Q: What are the starting sequences?

A: The target is the toxin RelE from Erysipelotrichales: MNWDYVLTEEAKKDFKKMDGTQKQIVLAMLEKLRINPLPKFKGGYGIPLGNDTTTGNLSTYLKLKARGFGIRIVYELIEEDGISKVIVIGMREDKKVYKQAVKRIRQQKAD

The binder is a nanobody: QVQLQESGGGLVQAGGSLRLSCAASGNISIIYVMGWYRQAPGKEREFVAAILRNGDTKYADSVKGRFTISRDNAKNTVYLQMNSLKPEDTAVYYCASNLEAYWGQGTQVTVSS

Predicted complex (target, then binder):
């Protein structure tokens, strides 16, 4: 399976706001999505967002953490296409990054 | 896709110095971060130092001022200069790229008192 990633327009804006050091860390994290975006229990790098049924179909949503650098990425794994859709790139505040992801997903579905 | 080979470990007296090397091969174009981690017996692997493609560096607090990470792009090799070594620096040192995506085999550093 060849894995790749794409960024949503909002995730591209998140990336552009970062400084040069942060951008390098994000690029390193995105390479993990090309290697293996599956959840950790399947041998990949992804941390599942859990069994929160209040937000619907979040079972395909995962996150990456850059331990020591405070950066988080939330992505949707479209496994049948081999694509990780990057929803949010943000700093350390887990609730804020998660809330942004939920908001962006709802907005995409309303369109 | 990326192979990492460490060298330079060994036995050294406290206060002494060592230089570790990590040679990268394979798909170099995807490497954005090279770094060092270490693991002492009975402890979790911990971050030591990293160097980014743009030249920026980051160090763990425990090694700041004593360790220096550098890079030779012509050889695709990253170095860790370790000065003023202490017994608590004793560990297996691992080279890693892209935030733990690829690992070397590890090299033992032993600092005797």
């Amino acid at each position: 399976m060849n894995w790749d990633y794409v960024l949503t327009e909002e995730a591209k804006k998140d990336f552009k706001k970062m400084d040069g050091t942060q951008k390098q860390i994000v690029l390193a994290m995105l390479e993990k999505l090309r290697i293996n975006p599956l959840p950790k229990f399947k041998g990949g790098y992804g941390i599942p967002l859990g069994n929160d049924t209040t937000t619907g179909n979040l079972s395909t949503y995962l996150k990456l953490k850059a331990r020591g650098f405070g950066i988080r990425i939330v992505y949707e794994l479209i496994e049948e296409d081999g694509i990780s859709k990057v929803i949010v790139i943000g700093m350390r505040e887990d609730k804020k990054v998660y809330k942004q992801a939920v908001k962006r997903i709802r907005q995409q579905k309303a369109d | 896709q990326v192979q990492l080979q460490e060298s330079g470990g060994g036995l050294v007296q406290a206060g002494g110095s060592l230089r570790l090397s990590c040679a990268a091969s394979g798909n170099i174009s995807i490497i954005y971060v090279m770094g060092w981690y270490r693991q002492a017996p009975g402890k979790e692997r911990e971050f030591v130092a990293a160097i980014l493609r743009n030249g920026d560096t980051k160090y763990a607090d425990s090694v700041k001022g004593r360790f220096t990470i550098s890079r030779d792009n012509a050889k695709n090799t990253v170095y860790l200069q370790m000065n003023s070594l202490k017994p608590e620096d004793t560990a297996v040192y691992y080279c890693a790229s892209n935030l733990e995506a690829y690992w070397g085999q590890g090299t033992q550093v032993t600092v005797s008192s």

Structures and binding changes alike come from a prediction model and its scoring of the interface, not from lab measurements. Numbering is sequential along each chain.

Q: How does the nanobody sit?

A: It lies along a target helix. Its CDR1 (Ile30, Tyr32) covers target Leu27, Ala28 and Glu31. CDR2 (residues 52 to 58) meets target Thr21, Gln24, Ile25 and, in a loop, Phe69. CDR3 (residues 98 to 102) reaches target Ala28, Lys32 and Ile35.

Q: What happens with the nanobody replacements Asn54 to Ser and Asn98 to Ile?

A: Asn54 rests on target Gln24, and Asn98 on target Ala28. Predicted affinity is far lower. No reliable pose emerges, so contacts cannot explain the loss.

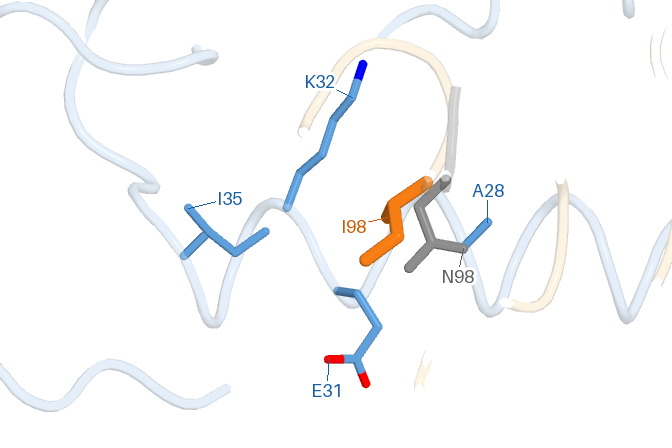
Asn98 to Ile near target Ala28 and Glu31, with the old side chain gray, the new one orange and target residues blue. Throughout, dashed lines are the polar contacts of just the one model drawn; the description keeps to bonds found in a majority of the models.

Q: And Val33 to Tyr with Leu52 to Phe?

A: Val33 grazes target Gln24, Ile25 and Ala28, while Leu52 lies against target Thr21, Gln24 and Ile25. The variant is a poorer predicted binder. Both new rings reach target Phe69, but their bulk may crowd the helix.

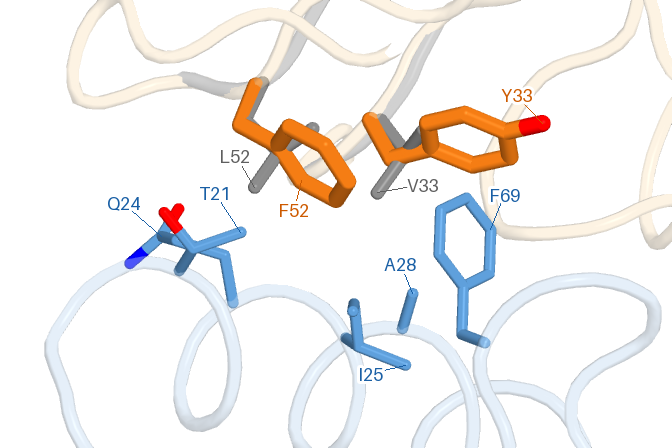
Val33 to Tyr and Leu52 to Phe beside target Gln24, Ile25 and Phe69.

Q: What about Leu99 to Ile and Ala101 to Ser?

A: Leu99 touches target Ala28, and its backbone hydrogen-bonds to target Lys32. Ala101 only brushes target Lys32, Ile35 and Tyr45. This variant is superior by the score and becomes the best design so far. Ile99 keeps those contacts and adds target Ile25, Ala66 and Phe69, so its branched shape seems to suit that hydrophobic patch. Ser101 hydrogen-bonds to target Lys32 and makes a backbone hydrogen bond with target Tyr45. Either replacement could be responsible.

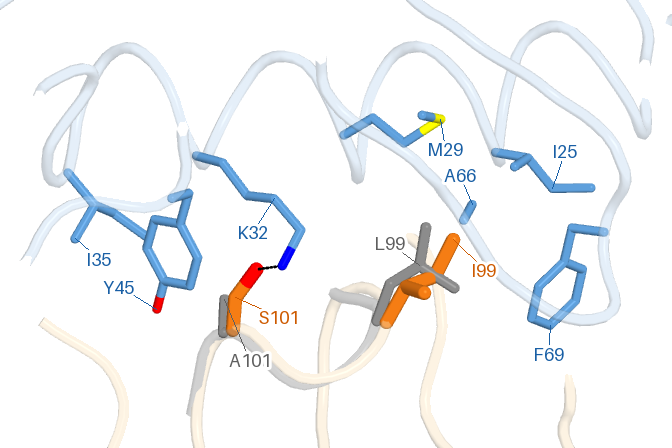
Leu99 to Ile and Ala101 to Ser among target Ile25, Lys32, Tyr45 and Phe69.

Q: How do Arg53 to Met and Ser101 to Asp fare?

A: Arg53 has a backbone hydrogen bond with target Gln24, and Ser101 bonds to target Lys32 and Tyr45. Predicted affinity is much lower, with no dependable pose. Aspartate might be expected to pair with lysine, but no such benefit shows.

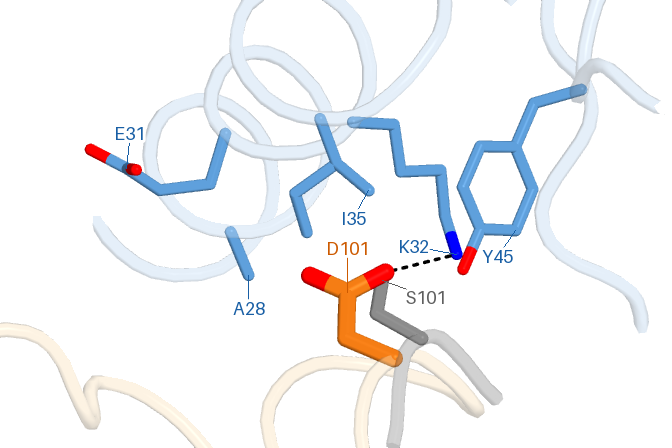
Ser101 to Asp near target Glu31, Lys32 and Tyr45.

Q: And Asn98 to Phe with Glu100 to Gln?

A: Asn98 sits on target Ala28, and Glu100 skims target Lys32 and Tyr45. The variant is far inferior by the score, and its placement is uncertain. The ring may not fit, or the lost charge may matter.

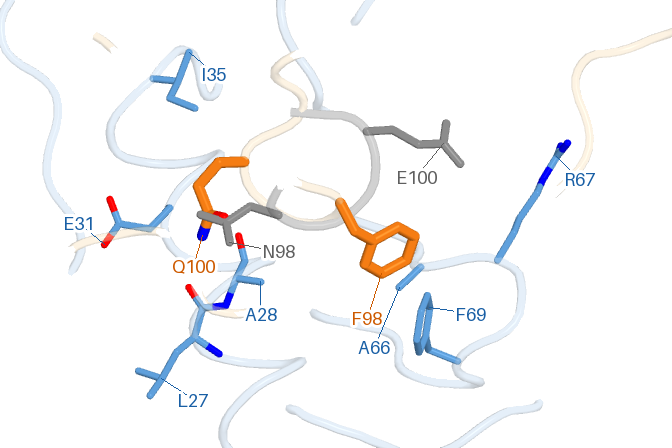
Asn98 to Phe and Glu100 to Gln, overlaid on the earlier pose, near target Ala28 and Arg67.

Q: What of Asp56 to Leu and Ser101 to Phe?

A: Asp56 hydrogen-bonds to target Thr21, and Ser101 to target Lys32 and Tyr45. This is a much poorer predicted binder, without a trustworthy pose. Neither new side chain can hydrogen-bond, a plausible cost.

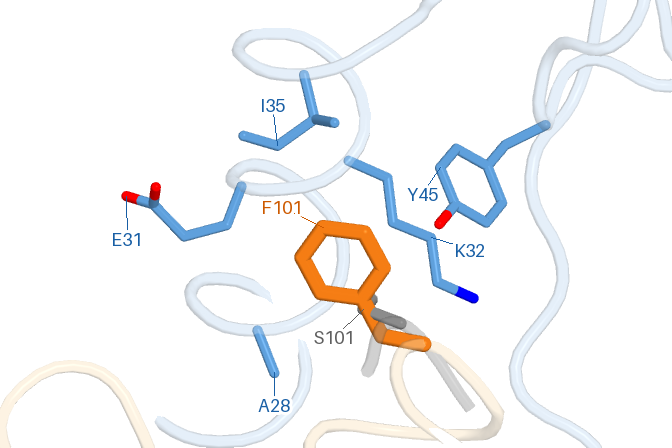
Ser101 to Phe near target Lys32, Ile35 and Tyr45.

Q: What do Ile30 to Thr and Tyr102 to Val do?

A: Ile30 leans on target Glu31, and Tyr102 on target Ile35. Predicted affinity is higher, making this the best design so far. Thr30 still meets target Glu31, and its polarity may suit that charged neighbor, while Val102 has no lasting contact. Nanobody Tyr32 gains target Glu31, Val33 settles on target Ala28, and Ser101 now rests against target Lys32 without the hydrogen bond.

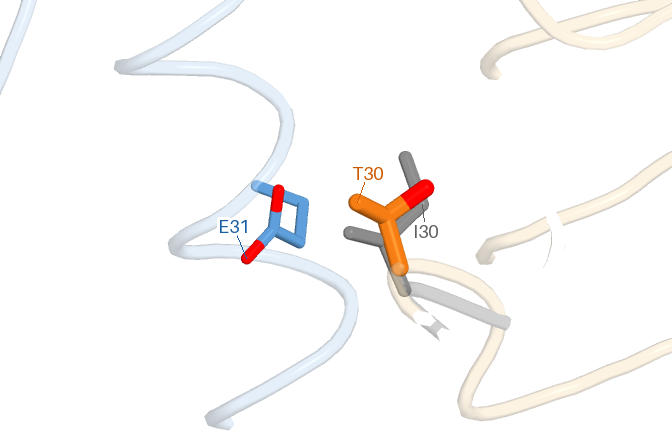
Ile30 to Thr beside target Glu31.

Q: And Tyr32 to Asn with Ile99 to Asp?

A: Tyr32 covers target Leu27, Ala28 and Glu31, and Ile99 occupies the hydrophobic patch. By the score, the variant is far inferior. No convincing pose forms, probably because small polar side chains suit these largely nonpolar surfaces badly.

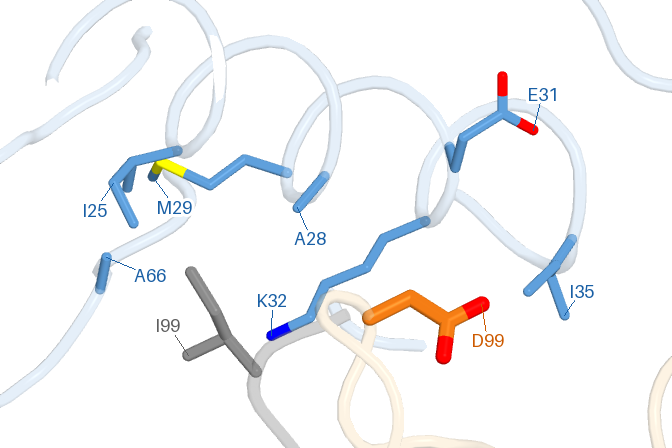
Ile99 to Asp, overlaid on the earlier pose, near target Ile25, Ala28 and Ala66.

Q: How about Arg53 to Tyr and Asn98 to Met?

A: Arg53 now only grazes target Gln24, and Asn98 contacts target Ala28. Predicted affinity is far lower, and the pose is unresolved. Like isoleucine and phenylalanine, methionine may be too bulky at 98.

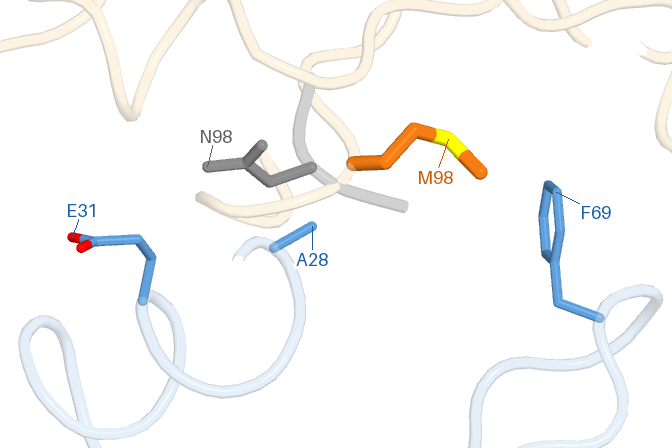
Asn98 to Met, overlaid on the earlier pose, near target Ala28 and Glu31.

Q: And Arg53 to Thr with Lys58 to Tyr?

A: Arg53 brushes target Gln24. Lys58 lies on target Phe69 and hydrogen-bonds to the backbone of target Gly68. The result is a much poorer predicted binder. Thr53 makes a backbone hydrogen bond with target Gln24, and Tyr58 touches target Thr21 and Phe69. However, the Gly68 bond disappears, as does Ser101's contact with target Lys32, which may explain the drop.

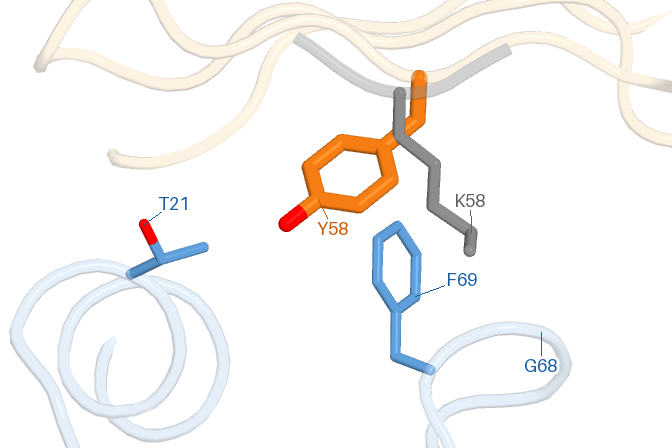
Lys58 to Tyr beside target Thr21, Gly68 and Phe69.

Q: What comes of Asn98 to His and Ser101 to Arg?

A: Asn98 meets target Ala28, while Ser101 meets target Lys32 and Tyr45. The variant is far inferior by the score and cannot be placed reliably. Both positions may lack room for larger side chains.

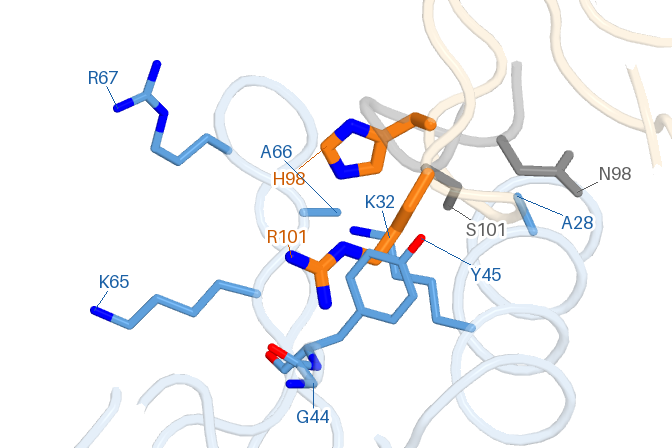
Asn98 to His and Ser101 to Arg, overlaid on the earlier pose, near target Ala28, Lys32 and Tyr45.

Q: And Leu52 to His with Lys58 to Phe?

A: Leu52 contacts target Thr21, Gln24 and Ile25, and Lys58 holds target Gly68 and Phe69. Predicted affinity is much lower, with no settled pose. Phenylalanine cannot supply lysine's hydrogen bond, and a ring at 52 may again crowd the helix.

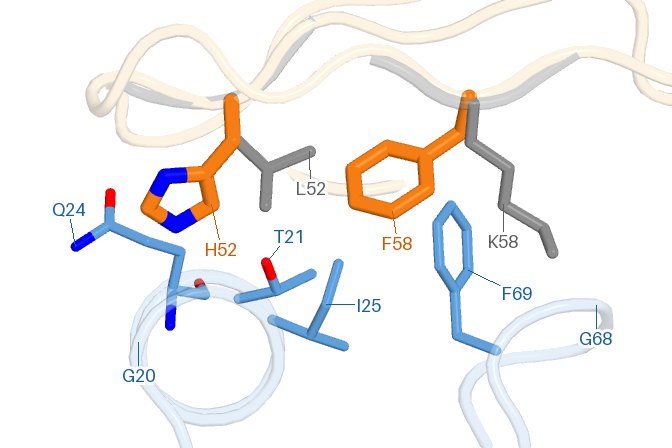
Leu52 to His and Lys58 to Phe, overlaid on the earlier pose, near target Gln24, Gly68 and Phe69.

Q: What about Tyr32 to Trp and Asn54 to His?

A: Tyr32 spans target Leu27, Ala28 and Glu31, and Asn54 touches target Gln24. Predicted affinity is essentially unchanged, so neither replacement is kept. Trp32 trades target Glu31 for Gln24. His54 reaches target Thr21 and hydrogen-bonds to Gln24, while Leu52 loses target Ile25. Gains and losses may cancel.

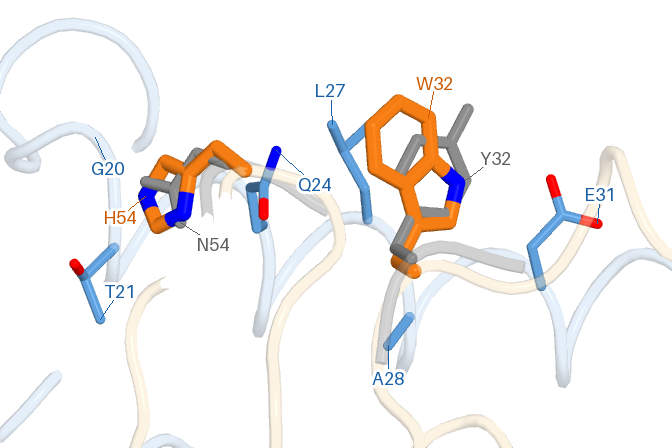
Tyr32 to Trp and Asn54 to His along target Thr21, Gln24, Leu27 and Ala28.

Q: And Tyr32 to Phe with Leu52 to Val?

A: Tyr32 lies over target Leu27, Ala28 and Glu31, and Leu52 over target Thr21, Gln24 and Ile25. This is a better predicted binder and becomes the best design so far. Phe32 adds target Gln24, the only contact Val52 retains. Nanobody Val33 gains target Ile25, Asn54 hydrogen-bonds to target Thr21, and Lys58 presses against target Gly68. The smaller side chains perhaps let their neighbors settle closer.

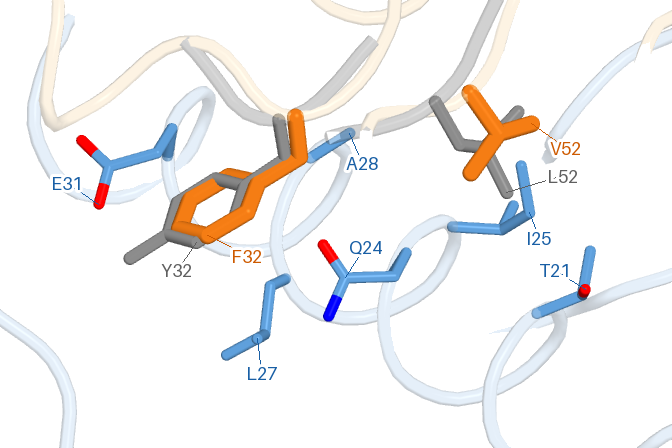
Tyr32 to Phe and Leu52 to Val along target Gln24, Ile25, Leu27 and Ala28.

Q: How do Arg53 to Gln and Ile99 to Tyr compare?

A: Arg53 skims target Gln24, and Ile99 contacts target Ile25, Lys32, Ala66 and Phe69. The variant is far inferior by the score. Gln53 also skims target Gln24, and Tyr99 keeps every contact while adding target Ala28, so the contacts leave the loss unexplained.

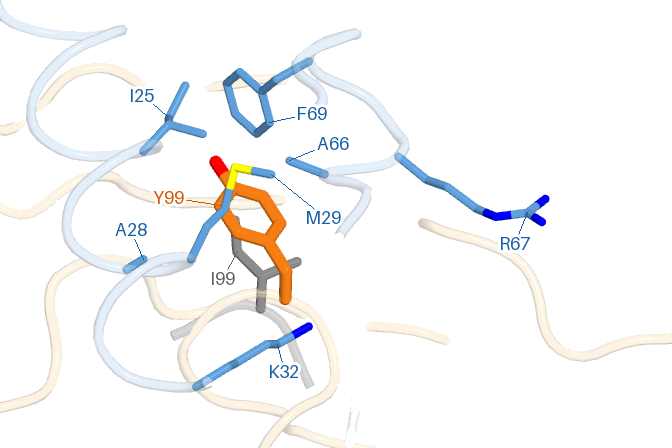
Ile99 to Tyr among target Ile25, Ala28, Ala66 and Phe69.

Q: And Phe32 to Tyr with Ile99 to Leu?

A: Phe32 covers target Gln24, Leu27, Ala28 and Glu31, and Ile99 sits on target Ile25, Ala66 and Phe69. With both starting residues restored, predicted affinity is lower. Tyr32 keeps the same partners, but Leu99 exchanges target Ile25 for Ala28, suggesting that reaching Ile25 matters.

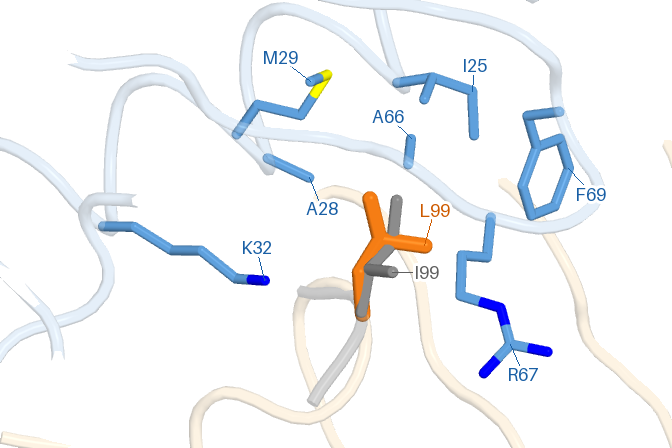
Ile99 to Leu among target Ile25, Ala28, Ala66 and Phe69.

Q: What about Phe32 to Lys and Val102 to Leu?

A: Phe32 stretches from target Gln24 to Glu31, while Val102 has no steady partner. This is a much poorer predicted binder. Leu102 finds no partner either, and Lys32 of the nanobody keeps only target Leu27 and Ala28. Framework residues Arg45 and Phe47 meet target Arg67, while Thr30, Val33 and Lys58 lose interactions. Without the ring, the nanobody seems to shift.

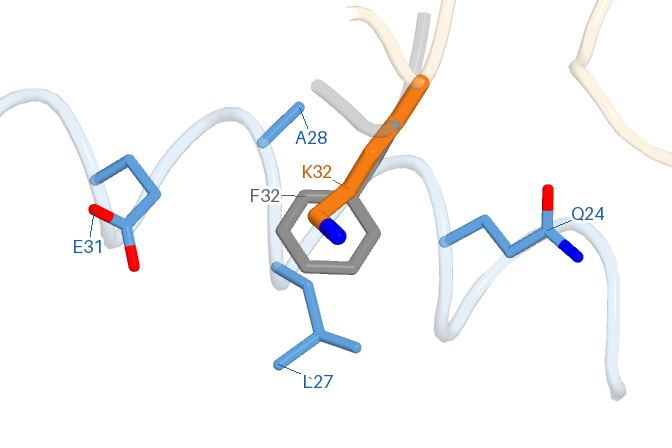
Phe32 to Lys beside target Gln24, Leu27, Ala28 and Glu31.

Q: Which design is best overall?

A: The one combining Ile30 to Thr, Tyr32 to Phe, Leu52 to Val, Leu99 to Ile, Ala101 to Ser and Tyr102 to Val. Its predicted affinity is far higher than the starting design's, and its interface is modelled with confidence: QVQLQESGGGLVQAGGSLRLSCAASGNISTIFVMGWYRQAPGKEREFVAAIVRNGDTKYADSVKGRFTISRDNAKNTVYLQMNSLKPEDTAVYYCASNIESVWGQGTQVTVSS

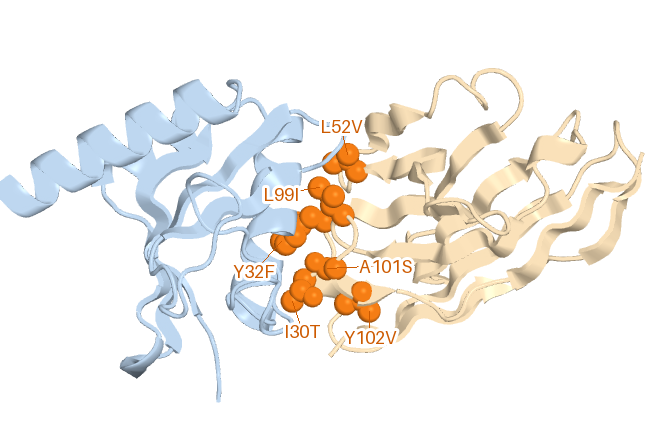
The final complex, with the target pale blue, the nanobody pale orange and side chains that differ from the start as orange spheres.

Q: What does this target want from a binder?

A: The replacements all come in pairs, so individual preferences are inferred. The predictions favor a hydrophobic center: an aromatic ring, preferably Phe, at nanobody position 32 over target Leu27 and Ala28, Ile99 against target Ile25, Ala66 and Phe69, and compact valines at 33 and 52.

Around it they favor polar side chains: Thr30 by target Glu31, Asn54 and Asp56 bonding to target Thr21, Lys58 bonding to the target Gly68 backbone, Glu100 forming a salt bridge with target Arg67, and small Ser101 by target Lys32 and Tyr45. Position 102 appears to need no contact.

They disfavor bulkier residues at 98 and 101, rings at 52, 58 and 99, and charged or small polar residues at 32 and 99. Every variant replacing Arg53 also scores far lower, so it is safer kept despite its slight contact.